The target is the heparan-alpha-glucosaminide N-acetyltransferase catalytic domain-containing protein from Methanosarcina.

Target sequence: MYRAKGRFWEIDFLRGLAVVLMLGYHFLYDLDFFRLAEFELNSGLLSYIGRGAAEMFILVSGAALSISYSRANGAGASSPTSASHSSSTLASFSAISSSSALTTSAFPSKLFRKYLRRGLKLFTLGLVLTAVTRVFLPERYILFGILHFFGVSAILAYPYLRLKEVNLLMALLFFIPGYWLGTRTFGFSTLIWLGFRPEHFQALDYFPVFPWFGMVLLGIYLGNSLYAGGIRQFAVPAFEGSGAVKGFAWLGKHSLFIYFIHQPLFLALLWTAGYLDLNLI

Starting binder: MDAADILLRFMRLFLDDDDDDDEDGDPEDRRLRRIARRLEDDKDDPGALARAFVDFMDWLFDDDDDDYDR

Modelled complex:
Amino acid sequence: MYRAKGRFWEIDFLRGLAVVLMLGYHFLYDLDFFRLAEFELNSGLLSYIGRGAAEMFILVSGAALSISYSRANGAGASSPTSASHSSSTLASFSAISSSSALTTSAFPSKLFRKYLRRGLKLFTLGLVLTAVTRVFLPERYILFGILHFFGVSAILAYPYLRLKEVNLLMALLFFIPGYWLGTRTFGFSTLIWLGFRPEHFQALDYFPVFPWFGMVLLGIYLGNSLYAGGIRQFAVPAFEGSGAVKGFAWLGKHSLFIYFIHQPLFLALLWTAGYLDLNLI
Amino acid sequence: MDAADILLRFMRLFLDDDDDDDEDGDPEDRRLRRIARRLEDDKDDPGALARAFVDFMDWLFDDDDDDYDR
């Protein structure tokens, strides 16, 4: 008998590294936006670092989502006692058989409700950030940022969480239209969250479903491949004792909160240092 | 519509309608219902509104990627 859970340090580490790089890029972007420094942010090395960090963050988060699903689905989620190990195994086998034939049976409302709630929580945090940025920086407020994206993605990902190679194909269905949409603007604003940008659209943070949900699907594929059954399927170096690894893993574990507060904190820092006048009303 | 009513509406998006008193229900639901009831009991008190907002924000952060840990 072993303990049923544990975090994977490599996932937390990669999330931490990605969030640090994204925050660094966002801070340089703020400095350039407020004319406090000048950086080449739309091309060159900095743009590749920023984009790559965002891609890594979303990819690893998709993998974590698939691991969460595998553990919840395989563990039988309803039984907390260890005395039901044999029953859990039968329930897991029965659930696997049912999920290939039935769609509305055993546990779908509880498990779907978990991801619906997760999605609504993240989206609500995004709405709070929208309200804050709209008050303090109304010309570039966050309408559909990464928190909104993760909220929507948690819900949209549900039918894909058990899939593996199919998710590679489905990812293309988001990448190809998403990159095409990135070259165009539109006369309407009702589908900004999908990637249909209106003319002169500007925001501090923008992560539309096309193409970014493709990265979530790739992450789910990797999670189901490399962490099948919620268990690491490959050997890793024993680096988890390193202080740097522990530091980045801690940042990765708290990445949602860190990402939530970073923009208000950057603006407050610049304001208290005397570089900004903010609209406080 | 005042700020307390807006906050209560957001909290209700997360709640099942079927049982308020289920002691065997989801602990997250029970915690959120408790926050909402405390605000409803004292909607005109700015302190109660501030406390409810802080408690709701804390509730929103409570269920993250830790799910893959159980």
């Amino acid at each position: 008998m072993y303990r049923a859970k544990g975090r994977f340090w490599e996932i937390d580490f990669l999330r931490g590294l990605a969030v640090v790089l994204m925050l660094g890029y966002h801070f340089l972007y703020d400095l350039d936006f407020f004319r406090l420094a000048e950086f080449e942010l739309n091309s060159g090395l900095l743009s590749y670092i920023g984009r790559g960090a965002a891609e890594m963050f979303i990819l690893v988060s998709g993998a974590a989502l698939s691991i969460s699903y595998s553990r919840a689905n395989g563990a039988g989620a309803s039984s907390p006692t260890s005395a039901s190990h044999s029953s859990s195994t039968l329930a897991s086998f029965s659930a696997i058989s049912s999920s290939s034939a039935l769609t509305t049976s055993a546990f779908p409302s509880k498990l779907f409700r978990k991801y619906l709630r997760r999605g609504l929580k993240l989206f609500t945090l995004g709405l709070v950030l929208t309200a804050v940025t709209r008050v303090f920086l109304p010309e570039r407020y966050i309408l559909f940022g990464i928190l909104h994206f993760f909220g929507v993605s948690a819900i949209l990902a549900y039918p894909y969480l058990r899939l593996k190679e199919v998710n590679l194909l489905m990812a293309l269905l988001f990448f190809i239209p998403g990159y095409w949409l990135g070259t165009r603007t539109f006369g309407f604003s009702t589908l900004i969250w999908l990637g249909f940008r209106p003319e002169h659209f500007q925001a501090l943070d923008y992560f539309p479903v096309f193409p970014w949900f493709g990265m979530v699907l790739l992450g789910i594929y990797l999670g189901n491949s490399l962490y099948a059954g919620g268990i690491r399927q490959f050997a890793v170096p024993a680096f988890e004792g390193s202080g740097a690894v522990k530091g980045f893993a801690w940042l990765g574990k708290h990445s949602l909160f860190i990402y939530f507060i970073h923009q208000p904190l950057f603006l407050a820092l610049l304001w208290t240092a005397g570089y900004l006048d903010l609209n406080l009303i | 519509m005042d700020a307390a009513d807006i906050l209560l509406r957001f909290m209700r998006l997360f709640l099942d309608d079927d049982d308020d008193d289920d002691e065997d229900g989801d602990p997250e639901d029970r915690r959120l219902r408790r926050i909402a009831r405390r605000l409803e009991d004292d909607k005109d008190d700015p302190g109660a509104l501030a406390r409810a907002f802080v408690d709701f924000m804390d509730w929103l952060f409570d269920d993250d990627d830790d799910d893959y840990d159980r």

All structures and binding outcomes here are computed predictions, not experimental measurements.

## Trial 1: D65N and D67E

Q: Should D65N with D67E, in the binder's tail, be expected to bind worse than the starting design, our first reference?

A: No, about the same. The pose shifts, N65 loses the aspartate's faint contact with target R7 and R118, and E67 only grazes target R71 and K114. Neither residue grips firmly before or after, and the reference stays.

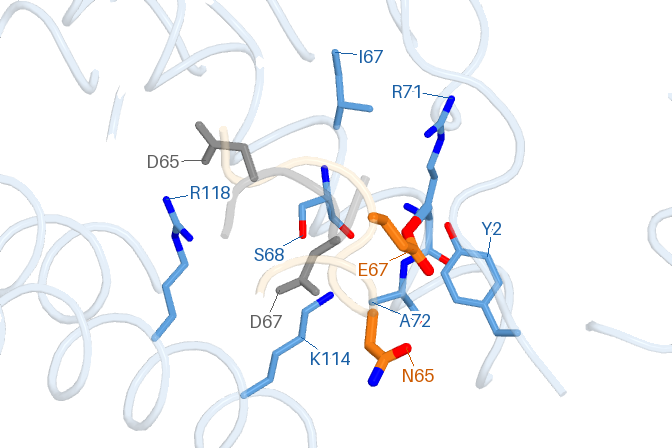
D65N and D67E near target R71, K114 and R118, with old side chains gray, new ones orange and target residues blue. Throughout, dashed lines are the polar contacts of just the one model drawn; the discussion ignores those that don't recur across predictions.

## Trial 2: G25A

Q: Is predicted binding stronger or weaker with G25A?

A: Neither; about equal. This loop position makes no lasting target contact as glycine or alanine, so the added methyl group has nothing to meet. The reference stays.

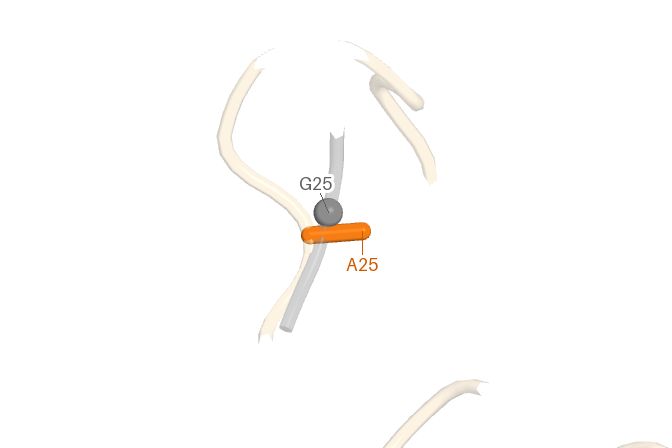
G25A, with no target residue close enough to draw.

## Trial 3: Y68L

Q: True or false: Y68L strengthens predicted binding.

A: False; it is essentially unchanged. The tail tyrosine lies against target R7, A64, I67 and R71. Leucine meets R7, I67 and S68, keeps the backbone hydrogen bond to R71 and adds one to R7's backbone. That seems an even trade, and tyrosine stays.

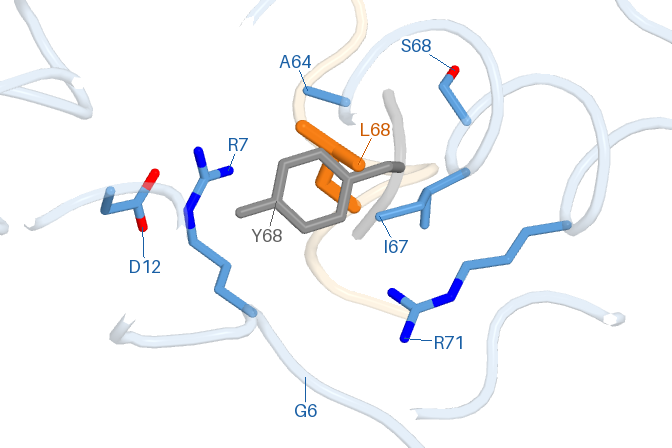
Y68L among target R7, I67, S68 and R71.

## Trial 4: D65S

Q: Would we expect D65S to bind worse than the reference?

A: No, about the same. Aspartate brushes target R7 and R118, and serine only R118. The charge apparently contributes little in this pose, and the reference stays.

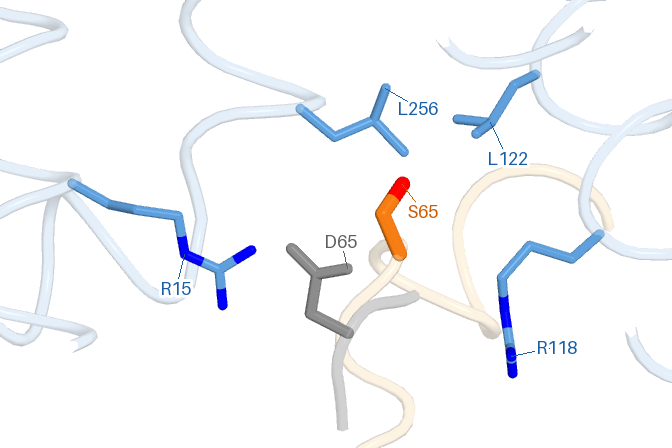
D65S near target R118 and L256.

## Trial 5: D64I

Q: Which describes predicted binding with D64I, stronger or weaker?

A: Stronger. The aspartate, just past helix 3, has no stable target contact. Isoleucine rests against target L122 and hydrogen-bonds through its backbone to R118, while binder D65 settles against target K253 and H254 and bonds to L256's backbone. A hydrophobic anchor probably helps seat the tail. This becomes the reference.

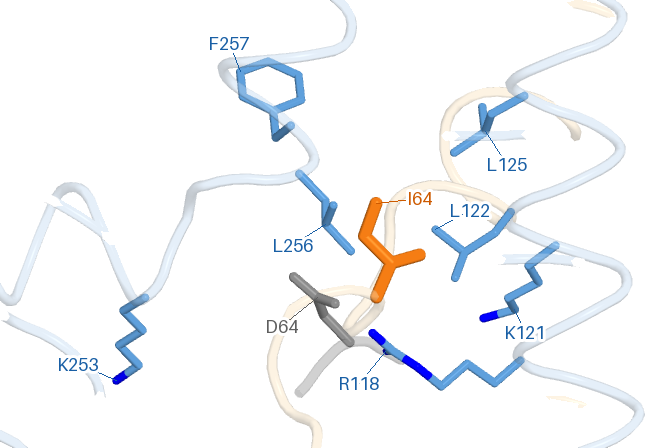
D64I beside target R118, L122 and L125.

## Trial 6: D67F

Q: True or false: D67F improves modelled binding.

A: False; it barely changes. Aspartate only skims the target, whereas phenylalanine presses against target L65, S68, K114, Y115 and R118. The contacts do not explain why this brings no gain. The reference stays.

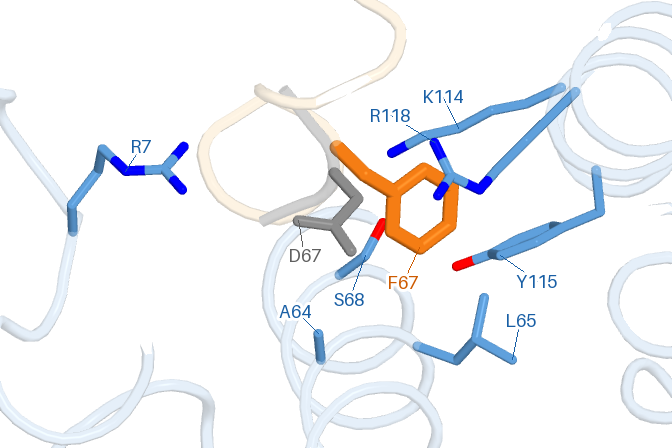
D67F among target L65, S68, K114, Y115 and R118.

## Trial 7: F14I and Y68F

Q: Should F14I with Y68F be expected to bind worse than the reference?

A: Yes, worse. In helix 1, I14 keeps target L120 but loses K121. Binder Y68 now sits by target F8 and I11, hydrogen-bonding to D12, R71 and F8's backbone; phenylalanine, lacking the hydroxyl, loses those bonds and moves toward target L65 and R118. Either substitution could be responsible, and neither is kept.

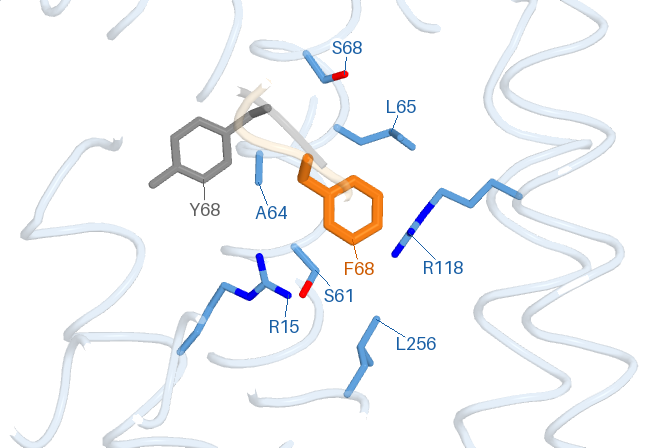
Y68F near target A64, L65 and R118.

## Trial 8: E28K and Y68Q

Q: With E28K and Y68Q, is predicted binding stronger or weaker?

A: Much weaker. E28, in helix 2, forms salt bridges with target R117 and K121; lysine makes no lasting contact, and binder D26 loses its bridge to R117 too. Q68 preserves tyrosine's hydrogen bonds but little of its packing. Charge repulsion and lost packing are both plausible causes, and the reference stays.

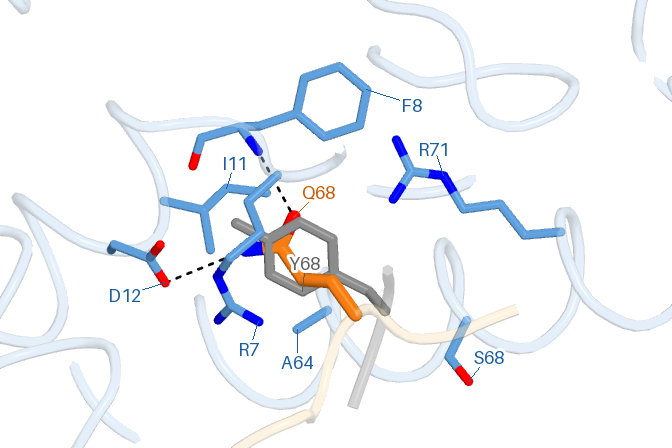
Y68Q near target R7, F8, D12 and R71.

## Trial 9: E28R and L60V

Q: True or false: E28R with L60V strengthens predicted binding.

A: False; it gets far weaker. The binder cannot be placed reliably, so there are no new contacts to interpret. Arginine replaces an acid facing target R117 and K121, while valine shortens a helix 3 residue touching target K121, T124 and L125. Repulsion is a reasonable suspect, but this trial cannot separate the substitutions. Both are dropped.

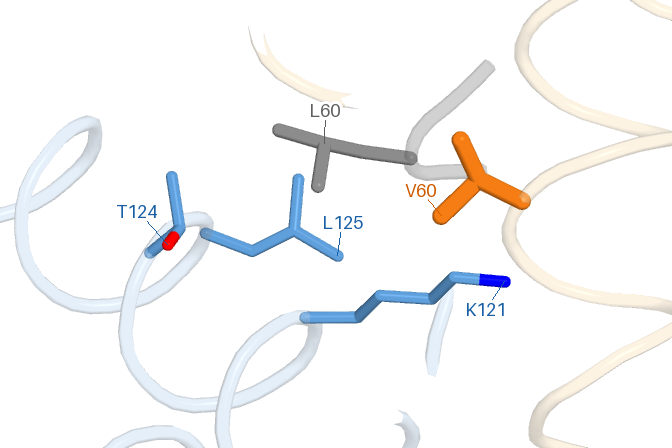
L60V with target K121, T124 and L125, in an uncertain pose.

## Trial 10: R9A and F10Y

Q: Do we expect R9A with F10Y to bind worse than the reference?

A: No, it should bind better. Neither original helix 1 residue holds onto the target, nor does A9, but Y10 touches and hydrogen-bonds to target T124. The new hydroxyl may explain the gain, though removing an arginine could also help against this positively charged surface. Both enter the reference.

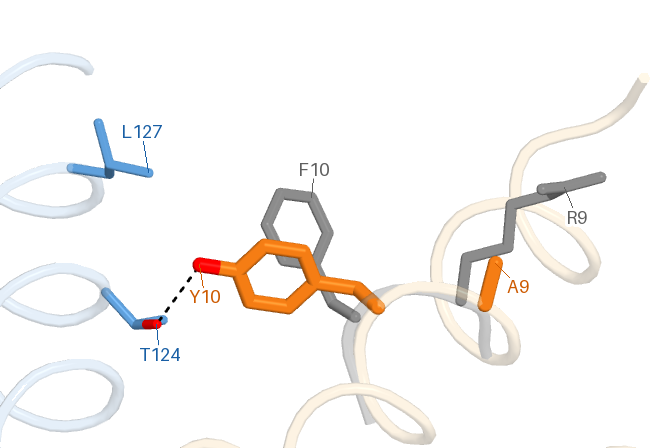
F10Y and R9A, with target T124 and L127.

## Trial 11: D16E

Q: Does D16E make modelled binding stronger or weaker?

A: Neither; about equal. This loop aspartate only grazes target R113, and the longer glutamate finds no regular partner. Little seems to be at stake, and the reference stays.

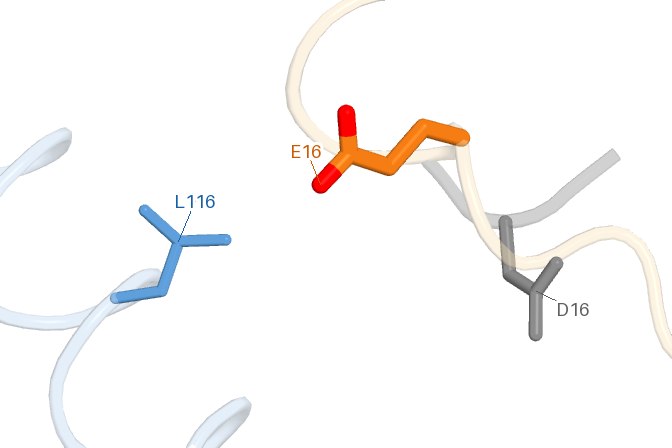
D16E near target L116, with the old binder laid onto the new pose.

## Trial 12: D63E

Q: True or false: D63E strengthens predicted binding.

A: False; it is essentially unchanged. At the end of helix 3, either acid just brushes target R118. The extra length reaches nothing new, and the reference stays.

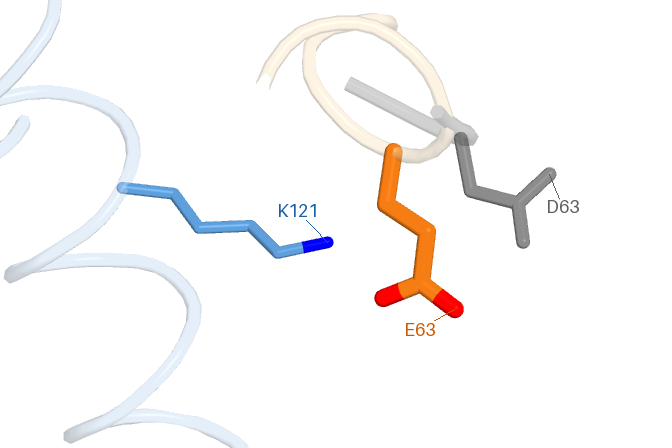
D63E near target K121.

## Trial 13: D17P and F61L

Q: Should D17P with F61L be expected to bind worse than the reference?

A: No, better. P17 lightly touches target R113, where aspartate had no consistent contact. In helix 3, L61 meets the same target residues as phenylalanine: L125, F257 and F260. Binder D16 regains contact with R113, and D65 bonds to target S255's backbone. Proline may stiffen its loop, or leucine may fit more comfortably; the pair is carried forward with the credit unresolved.

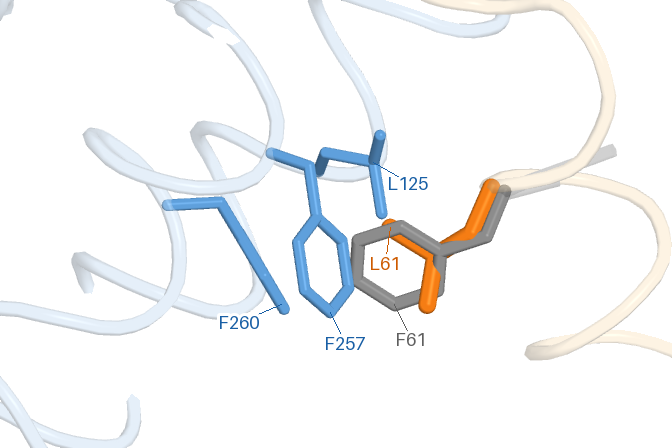
F61L against target L125, F257 and F260.

## Trial 14: L60V

Q: With L60V alone, is predicted binding stronger or weaker?

A: Stronger. Valine keeps target K121 and L125 but gives up T124, and binder W59 loses its backbone hydrogen bond to K121. These losses do not explain the gain. The result does point to E28R as the likelier problem in trial 9, although the reference has changed since. V60 is kept.

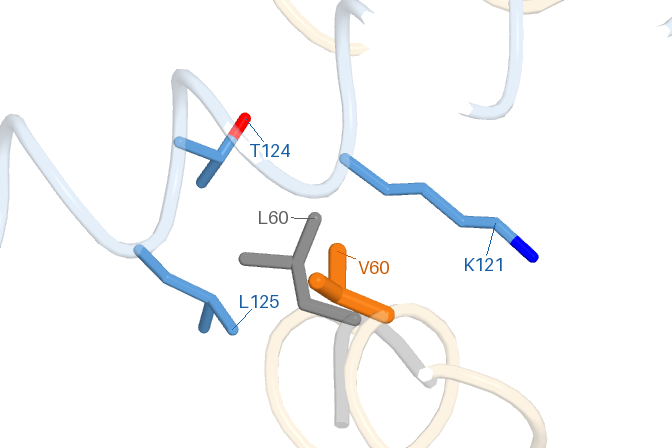
L60V beside target K121, T124 and L125.

## Trial 15: D29L

Q: True or false: D29L improves predicted binding.

A: False; it is about the same. In helix 2, leucine replaces a salt bridge to target R117 with packing against it, and binder D26 and E28 also lose their bridges to R117. Packing may compensate, or those bridges may matter little. The reference stays.

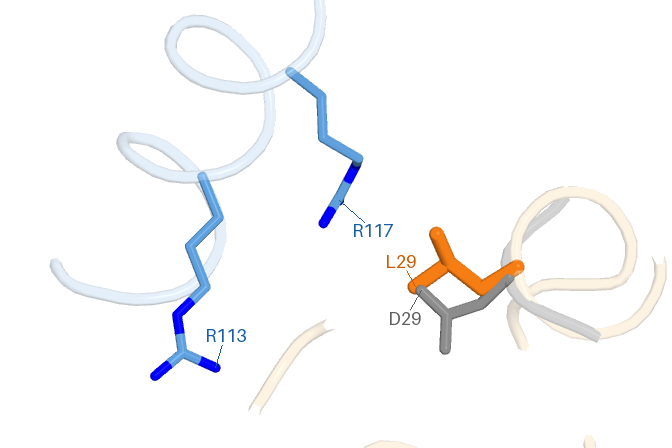
D29L near target R113 and R117.

## What the predictions favor

The best design carries R9A, F10Y, D17P, L60V, F61L and D64I. It is predicted to bind far better than the start, with a confidently modelled interface.

Final binder: MDAADILLAYMRLFLDPDDDDDEDGDPEDRRLRRIARRLEDDKDDPGALARAFVDFMDWVLDDIDDDYDR

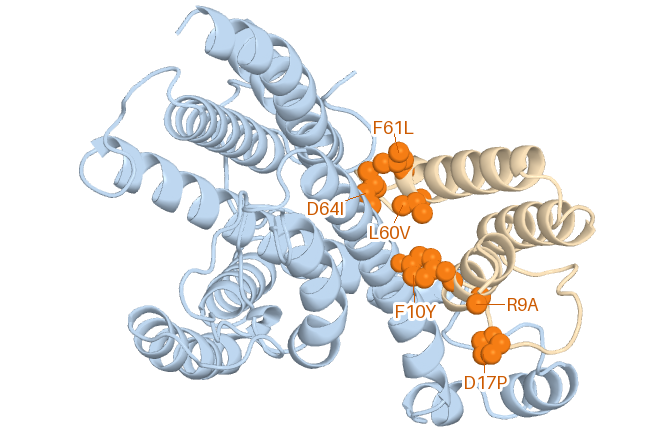
The final complex, target pale blue and binder pale orange, with side chains that differ from the start as orange spheres.

The predictions favor hydrophobic side chains along the target's L120–V128 stretch and against its F257 and F260. Binder F14, M57, W59, V60, L61 and I64 supply them, though M57 and W59 are never varied. Bigger is not always better: isoleucine at 64 and valine at 60 each improve predicted binding on their own.

Polar contacts surround this core. Binder Y10 offers a hydroxyl to target T124, D65 bonds to the target backbone at S255–F257, and Y68 combines packing with hydrogen bonds near target F8 and D12, although leucine is tolerated there in the starting design. Binder acids at 26, 28, 29 and 63 face target R117 and K121, and those at 67 and 69 meet target R7.

Above all, the predictions argue against a positive charge at binder position 28, present in both of the largest losses, though never tested alone. They also disfavor F14I combined with Y68F, and give no reward for merely lengthening acids at the edge of the interface.